# Substitutions in a minibinder against a betaproteobacterial RNA-binding protein

The target is an RNA-binding protein from Betaproteobacteria, or possibly one domain of it.

Target sequence: MEQTRIDKWLWSARFFKTRQIAIDAINAGRVYVNDERVKPAKTVKVGDAILVRKPPYEWCIVVTSVAEKRVAAKIAQTFYTETQDSLAARESLRKELKDLPPPVFPGRPTKKDRRVIDKFIAGQYNHDDALD

Starting binder sequence: MTEYEKLEKEYNRLGKKVAKALEEKDSDKKSRKLNKISDPVEKAMKALARILAAGEGDPELFENLGYMYFQMMLVVVRNIEKEEEADAAADQ

The two are predicted to dock like this:
Amino acid sequence: MEQTRIDKWLWSARFFKTRQIAIDAINAGRVYVNDERVKPAKTVKVGDAILVRKPPYEWCIVVTSVAEKRVAAKIAQTFYTETQDSLAARESLRKELKDLPPPVFPGRPTKKDRRVIDKFIAGQYNHDDALD
Amino acid sequence: MTEYEKLEKEYNRLGKKVAKALEEKDSDKKSRKLNKISDPVEKAMKALARILAAGEGDPELFENLGYMYFQMMLVVVRNIEKEEEADAAADQ
Repeated sequence: MEQTRIDKWLWSARFFKTRQIAIDAINAGRVYVNDERVKPAKTVKVGDAILVRKPPYEWCIVVTSVAEKRVAAKIAQTFYTETQDSLAARESLRKELKDLPPPVFPGRPTKKDRRVIDKFIAGQYNHDDALD
Repeated sequence: MTEYEKLEKEYNRLGKKVAKALEEKDSDKKSRKLNKISDPVEKAMKALARILAAGEGDPELFENLGYMYFQMMLVVVRNIEKEEEADAAADQ
């Protein structure tokens, strides 16, 4: 019978660099287990659905292995299965951001950059609504 | 003070927080600070969208908040990608 604290599991699965960072993210409401906001001590088991928000990215995953040790990224990826919709949304966003100009701080984007940025922001606020 | 005027003050407050977060030299720490700031920026944008839909306020404030959010997220995304590349290299 195997269960692991969600804060430890997220660290083991390499969603967060340290366990304390995972705890902070959970307390900030960036982690849901089975559609409910949780505390760091909440335990997870195989079959649990987890939503992890690391804005602008989100992962929707299902636990496939209970882990208590931090391992290499290749092995950590075997601890969960990401849903097809989650993976597709993340990869689409990654492609859109890949070719954008470097951030401009402090200051404002150029008019040319503004058009690209406006498209990106509109995409963020149109959500998953497929009827667009 | 109107809700719109409160959001104008919030925009200025958040801009100062972003500027201070950008002074952080450690890229991981910088990203975490920006990520924490993103929550109130998102909340302000949602509140402002409701006000603008009611026919009040200036849409330029929404555009400014959106640019702030986008630029913050780009810094955060670049750091996430850098960490993923480092993880992949370590596994080789």

All structures and binding effects described here are computed estimates that only experiments could confirm.

## Round 1: Position 73

The first substitution changed the binder's methionine 73 to asparagine. On helix 3, Met73 rested against the target's Pro55 and Pro56. Judged against the starting design, the variant's predicted hold on the target was looser, and the substitution was dropped.

The variant could not be placed reliably on the target. Proline rings offer no hydrogen-bonding partner, so a polar amide beside them may have given up water for little return.

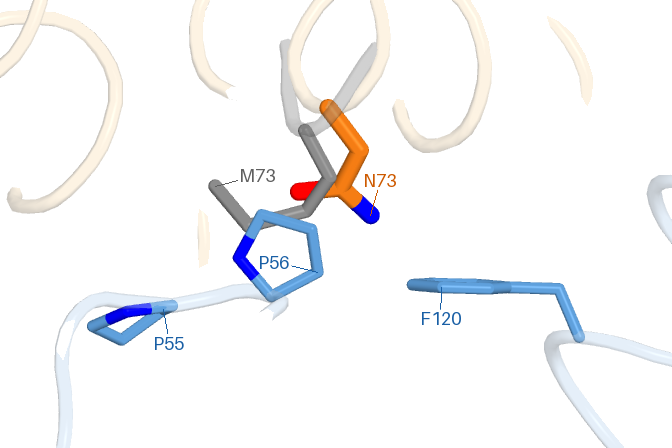
Methionine 73 to asparagine near target Pro55, Pro56 and Phe120, with the old side chain gray, the new one orange and target residues blue. Here and below, any dashes link polar atoms that lie close in one sampled model; a bond that most other predictions lack is treated as absent in the text.

## Round 2: Position 91

Near the end of helix 3, this round changed aspartate 91 to tyrosine. Asp91 touched the target's Ala72 and Ala73 and hydrogen-bonded to its backbone at Ala73 and Lys74. The substitution likely made a much looser binder and was discarded.

No trustworthy bound arrangement emerged. A short carboxylate is good at accepting hydrogen bonds from backbone amides, a role that a bulky ring probably could not fill.

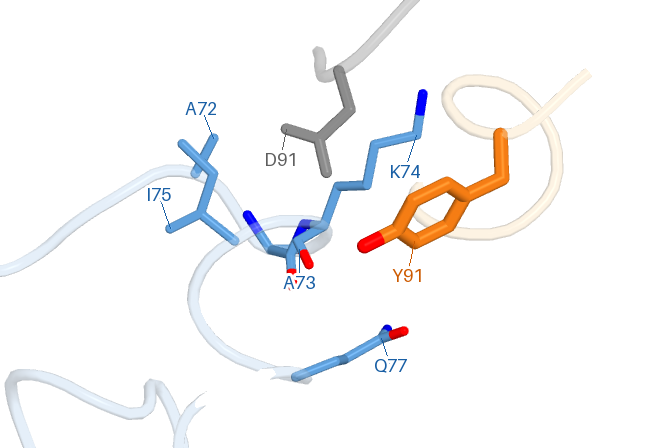
Aspartate 91 to tyrosine, with the variant laid onto the earlier design's pose, near target Ala72, Ala73 and Lys74.

## Round 3: Position 87

One turn earlier, the substitution was aspartate 87 to valine. Asp87 formed a salt bridge with the target's Arg14 and touched its Ala73. The computed call on binding was strongly unfavorable, so the starting design remained the current lead.

The variant's placement was uncertain. Valine cannot pair with arginine's charge, and losing that pairing plausibly loosened this end of the helix.

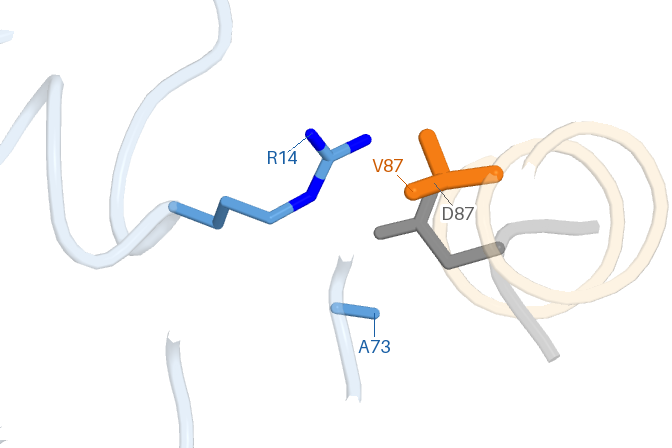
Aspartate 87 to valine beside target Arg14 and Ala73.

## Round 4: Position 67

This round changed tyrosine 67 to histidine on helix 3. Tyr67 lay against the target's Arg114 and Ile117 and hydrogen-bonded to Asp118. Compared with the current lead, the modelled grip was weaker, and tyrosine stayed.

His67 hydrogen-bonded to the target backbone at Val104 and Gly107 and touched Gly107, Arg108 and Pro109. These loop contacts apparently did not make up for the larger ring's interactions with the target helix.

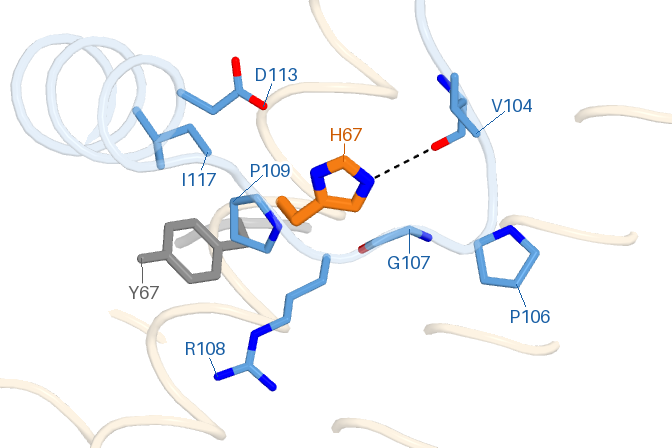
Tyrosine 67 to histidine near target Val104, Gly107, Arg108, Pro109 and Ile117.

## Round 5: Position 81

Further along helix 3, the change was glutamate 81 to leucine. Glu81 only grazed the target's Tyr57 and Arg94. The substitution likely made the binder neither tighter nor looser and was not kept.

Leu81 settled against Arg94. Elsewhere, the binder's Tyr69 gained contact with target Ile121, while its Val77 lost contact with target Tyr57. The gains and the loss may have cancelled.

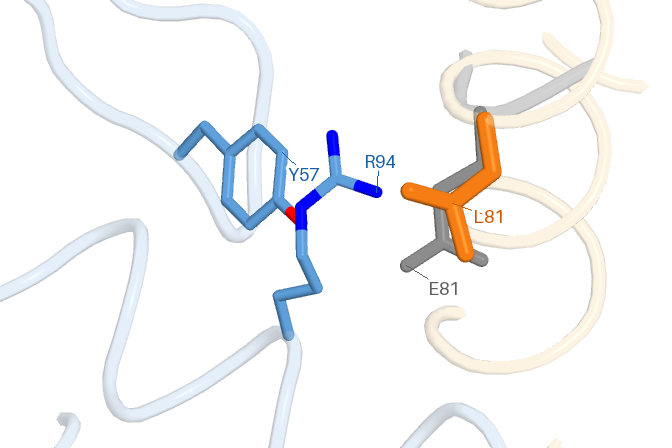
Glutamate 81 to leucine beside target Tyr57 and Arg94.

## Round 6: Position 70

In the middle of helix 3, this round changed phenylalanine 70 to leucine. Phe70 sat among the target's hydrophobic Leu97, Leu100, Ile117, Phe120 and Ile121. The predicted effect on binding was favorable, and the variant became the current lead.

Leu70 touched Leu100, Asp113 and Ile117. The binder's Tyr67 left Ile117 and gained a hydrogen bond to the backbone of target Val104. A smaller side chain that was still hydrophobic may have let the helix seat more comfortably, even though it reached less of the patch.

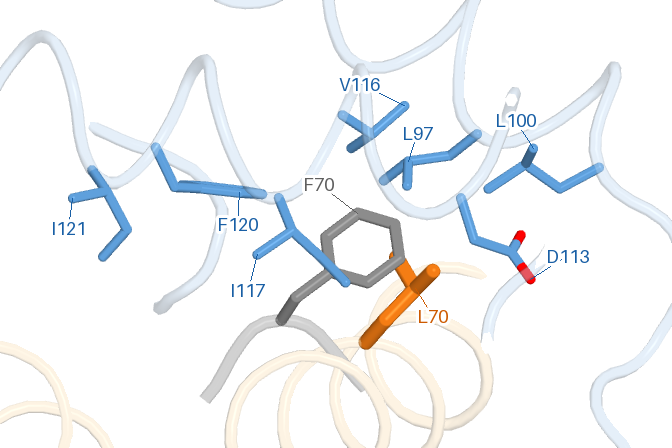
Phenylalanine 70 to leucine among target Leu97, Leu100, Asp113, Ile117, Phe120 and Ile121.

## Round 7: Position 60

Near the start of helix 3, the substitution was glutamate 60 to valine. In the current lead, Glu60 formed a salt bridge with the target's Arg108. The variant's predicted hold was neither firmer nor looser, so glutamate was retained.

Val60 made no persistent target contact, and the binder's Arg32 lost touch with target Ile21. The salt bridge seemed dispensable, perhaps because the binder's Glu63 also paired with Arg108 in the current lead.

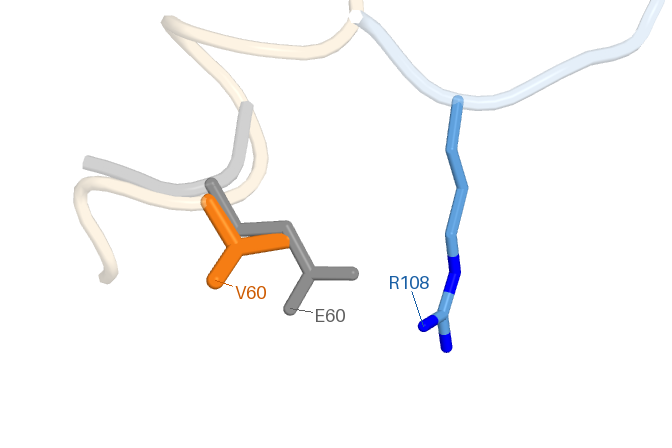
Glutamate 60 to valine near target Arg108.

## Round 8: Position 74

This round changed the binder's leucine 74 to isoleucine on helix 3. Leu74 touched the target's Leu97 and Pro103. The substitution likely left binding about as tight as before, and the current lead stood.

Ile74 kept Pro103 but no longer reached Leu97. The two side chains share size and hydrophobicity, which probably mattered more here than where they branch.

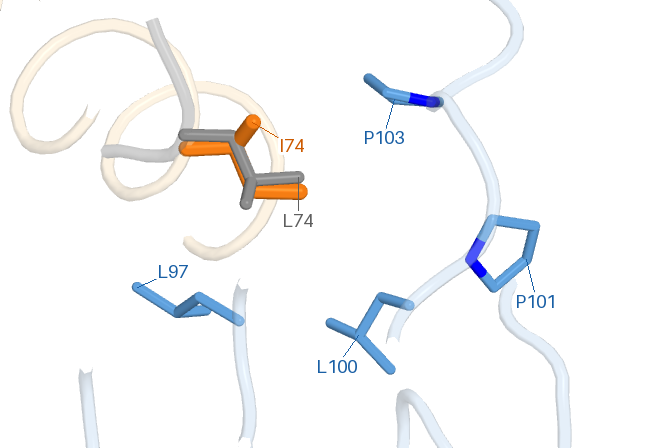
Leucine 74 to isoleucine near target Leu97, Leu100, Pro101 and Pro103.

## Round 9: Position 66

Also on helix 3, the next change was glycine 66 to tryptophan. Gly66 made only glancing contact with the target's Ile117. The computed verdict on binding was strongly unfavorable, and the substitution was rejected.

The complex could not be modelled with confidence. A glycine with little contact does not necessarily mark an empty pocket: the helices may have approached too closely here to admit an indole ring.

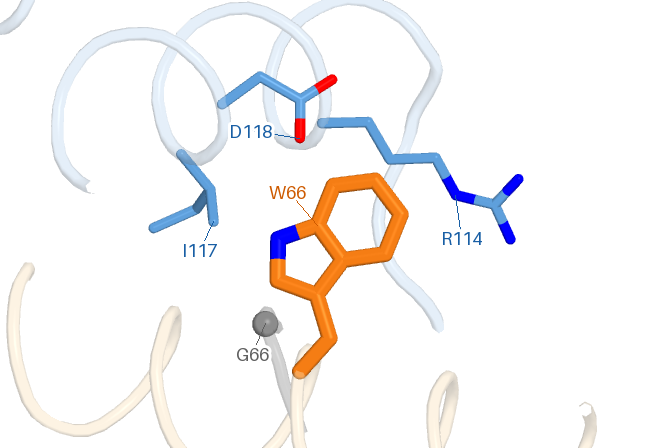
Glycine 66 to tryptophan near target Arg114, Ile117 and Asp118.

## Round 10: Position 87

This round changed aspartate 87 to glutamate, lengthening the side chain that paired with the target's Arg14 and touched its Ala73. Against the current lead, the predicted hold was looser, so aspartate stayed.

Glu87 formed salt bridges with target Arg14 and Arg70 but lost Ala73. On helix 2, the binder's Asp28 and Arg32 lost their packing with target Lys17 and Ile21, respectively. Together with the larger setback from valine, this suggested that the site needed both a negative charge and a short reach.

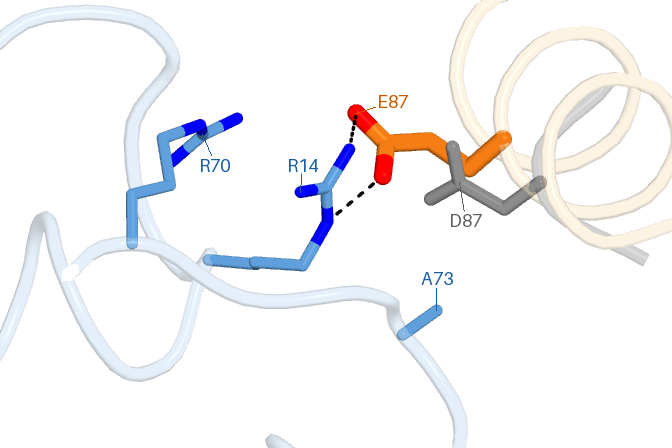
Aspartate 87 to glutamate near target Arg14, Arg70 and Ala73.

## Round 11: Position 45

On helix 2, the substitution was methionine 45 to isoleucine. In the current lead, Met45 leaned against the target's Ile121. The change likely made binding neither tighter nor looser and was not carried forward.

Ile45 preserved that contact, suggesting that either medium-sized hydrophobic side chain could cover this spot.

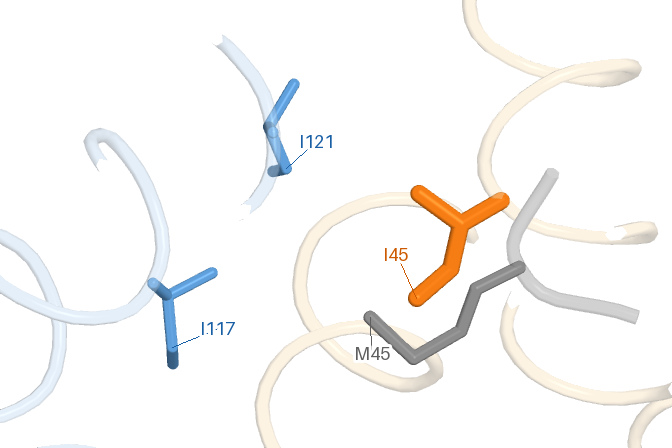
Methionine 45 to isoleucine near target Ile117 and Ile121.

## Round 12: Position 70

This round changed the binder's leucine 70 to arginine. Leu70 touched the target's Leu100, Asp113 and Ile117. The predicted effect on binding was strongly unfavorable, and leucine was kept.

The new arginine touched Leu100 and Ile117 but formed no salt bridge with Asp113. The binder's Val18 gained contact with target Phe105, and its Lys46 touched and hydrogen-bonded to target Tyr125, while its Glu63 lost the bridge to Arg108. Placing an unpaired charge in hydrophobic surroundings probably outweighed the added contacts.

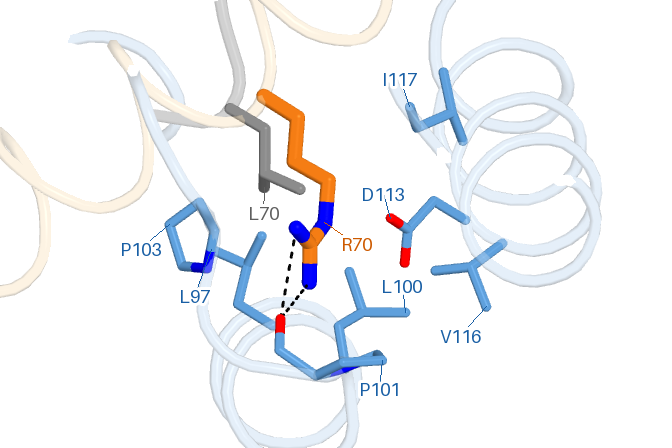
Leucine 70 to arginine among target Leu97, Leu100, Asp113 and Ile117.

## Round 13: Position 39

On helix 2, the change was aspartate 39 to tryptophan. Asp39 formed a salt bridge with the target's Arg30. The variant's modelled hold was looser than the current lead's, and it was set aside.

Trp39 lay against Arg30, and the binder's Glu63 again lost its bridge to target Arg108. Aromatic rings can stack with arginine, but here that contact seemed a poor replacement for charge pairing.

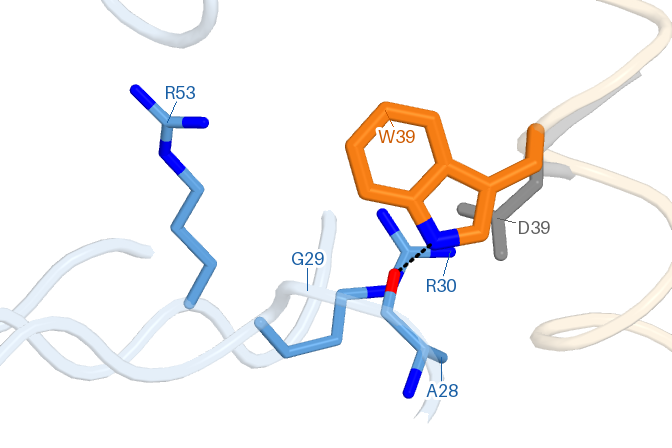
Aspartate 39 to tryptophan near target Ala28, Arg30 and Arg53.

## Round 14: Position 70

This round changed the binder's leucine 70 to tryptophan, replacing the side chain that met target Leu100, Asp113 and Ile117. The substitution likely made a looser binder and was dropped.

Trp70 touched Leu97 and Phe120 instead. The binder's Tyr67 moved from target Arg108 to Ile117, Val18 gained target Phe105, and Glu63 lost its bridge to Arg108. With leucine ahead of phenylalanine, tryptophan and arginine, the site appeared to prefer a compact, uncharged side chain.

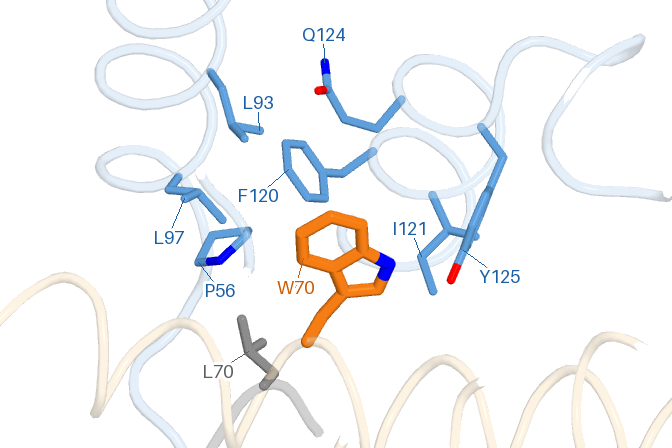
Leucine 70 to tryptophan near target Pro56, Leu97, Phe120 and Ile121.

## Round 15: Position 73

The substitution here was methionine 73 to alanine, at the binder position facing the target's Pro55 and Pro56. The computed call on binding was favorable, and this variant, which also carried Leu70, became the current lead.

The binder's Ala73 touched target Pro56 and Phe120. Its small methyl group may have allowed a closer approach, and alanine also favors helices. Asparagine, though also smaller than methionine, is polar and a poorer helix former, which could explain the opposite results.

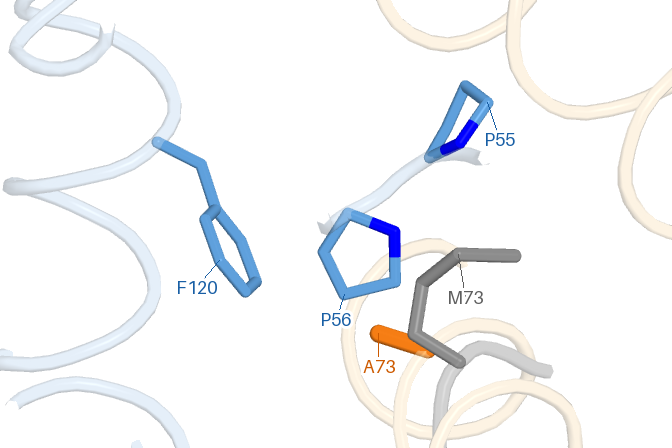
Methionine 73 to alanine near target Pro55, Pro56 and Phe120.

## Round 16: Position 38

On helix 2, this round changed serine 38 to asparagine. Ser38 just brushed the target's Arg30 and Pro55. The predicted hold was about as firm as the current lead's, so serine remained.

Asn38 rested against Pro55, and the binder's Met68 gained contact with target Phe105. The contacts alone did not explain why these additions brought no benefit.

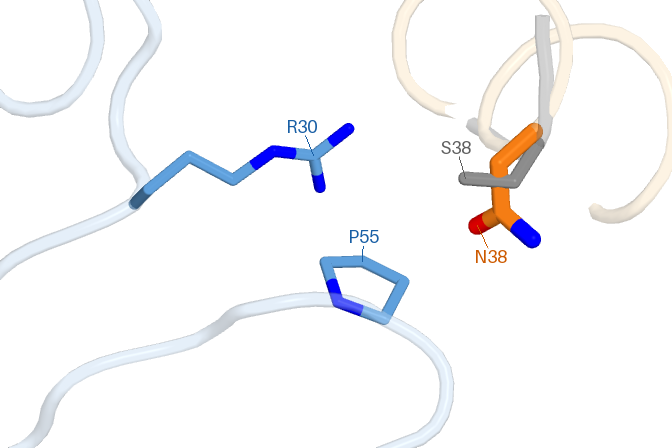
Serine 38 to asparagine beside target Arg30 and Pro55.

## Round 17: Position 35

One turn earlier, the change was asparagine 35 to methionine. Asn35 made hydrogen bonds involving backbone atoms with the target's Arg30 and Pro55. The substitution likely made a tighter binder and was adopted.

Met35 gave up those bonds and lay along target Lys54 and Pro55. Covering the proline ring and the hydrocarbon part of the lysine may have been worth more than hydrogen bonds that had to compete with water.

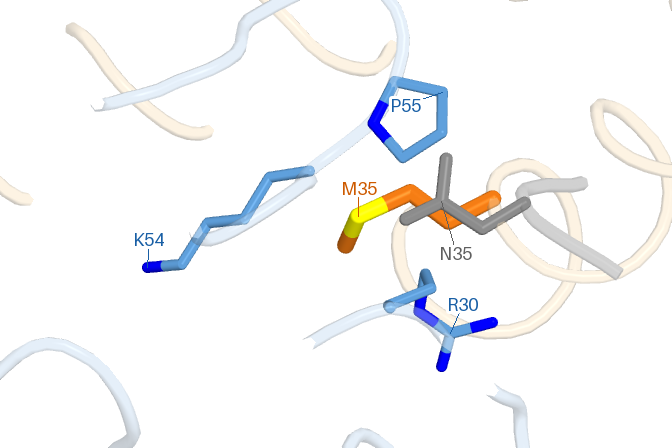
Asparagine 35 to methionine near target Arg30, Lys54 and Pro55.

## The final design

The best design overall combined phenylalanine 70 to leucine, methionine 73 to alanine and asparagine 35 to methionine. It was predicted to bind far better than the starting design, with a confidently modelled interface.

Final sequence: MTEYEKLEKEYNRLGKKVAKALEEKDSDKKSRKLMKISDPVEKAMKALARILAAGEGDPELFENLGYMYLQMALVVVRNIEKEEEADAAADQ

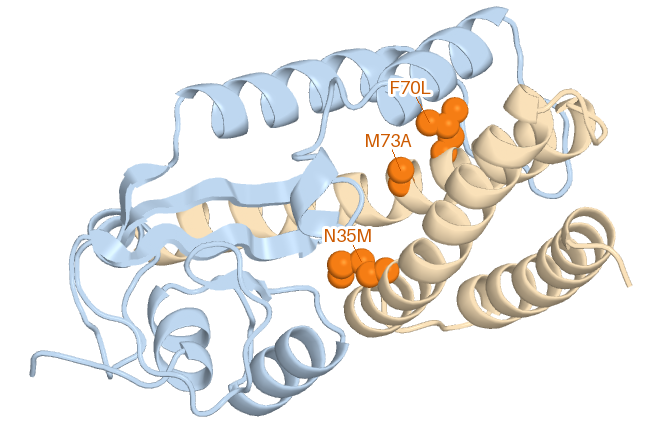
The final complex, with the target pale blue, the binder pale orange and the side chains that differ from the start as orange spheres.

## What the predictions favor for this target

At the center of the interface, the predictions favored modestly sized nonpolar side chains on the binder: leucine at 70 against target Leu100 and Ile117, alanine at 73 against Pro56, and methionine at 35 along Lys54 and Pro55. Tyrosine was preferred to histidine at binder position 67, while positions 45 and 74 tolerated isoleucine.

Around this core, they favored short acidic side chains: binder Asp39 facing target Arg30 and Arg53, Asp87 paired with Arg14, and Asp91 bonded to the target backbone at Ala73 and Lys74. The glutamates at binder positions 60 and 81 appeared replaceable.

The changes to avoid, by these predictions, were bulky rings at binder positions 39, 66, 70 and 91, a positive charge at 70, a polar amide at 73, and removing or extending the carboxylate at 87. Matching the size and chemistry of each site seemed to matter more than adding contacts.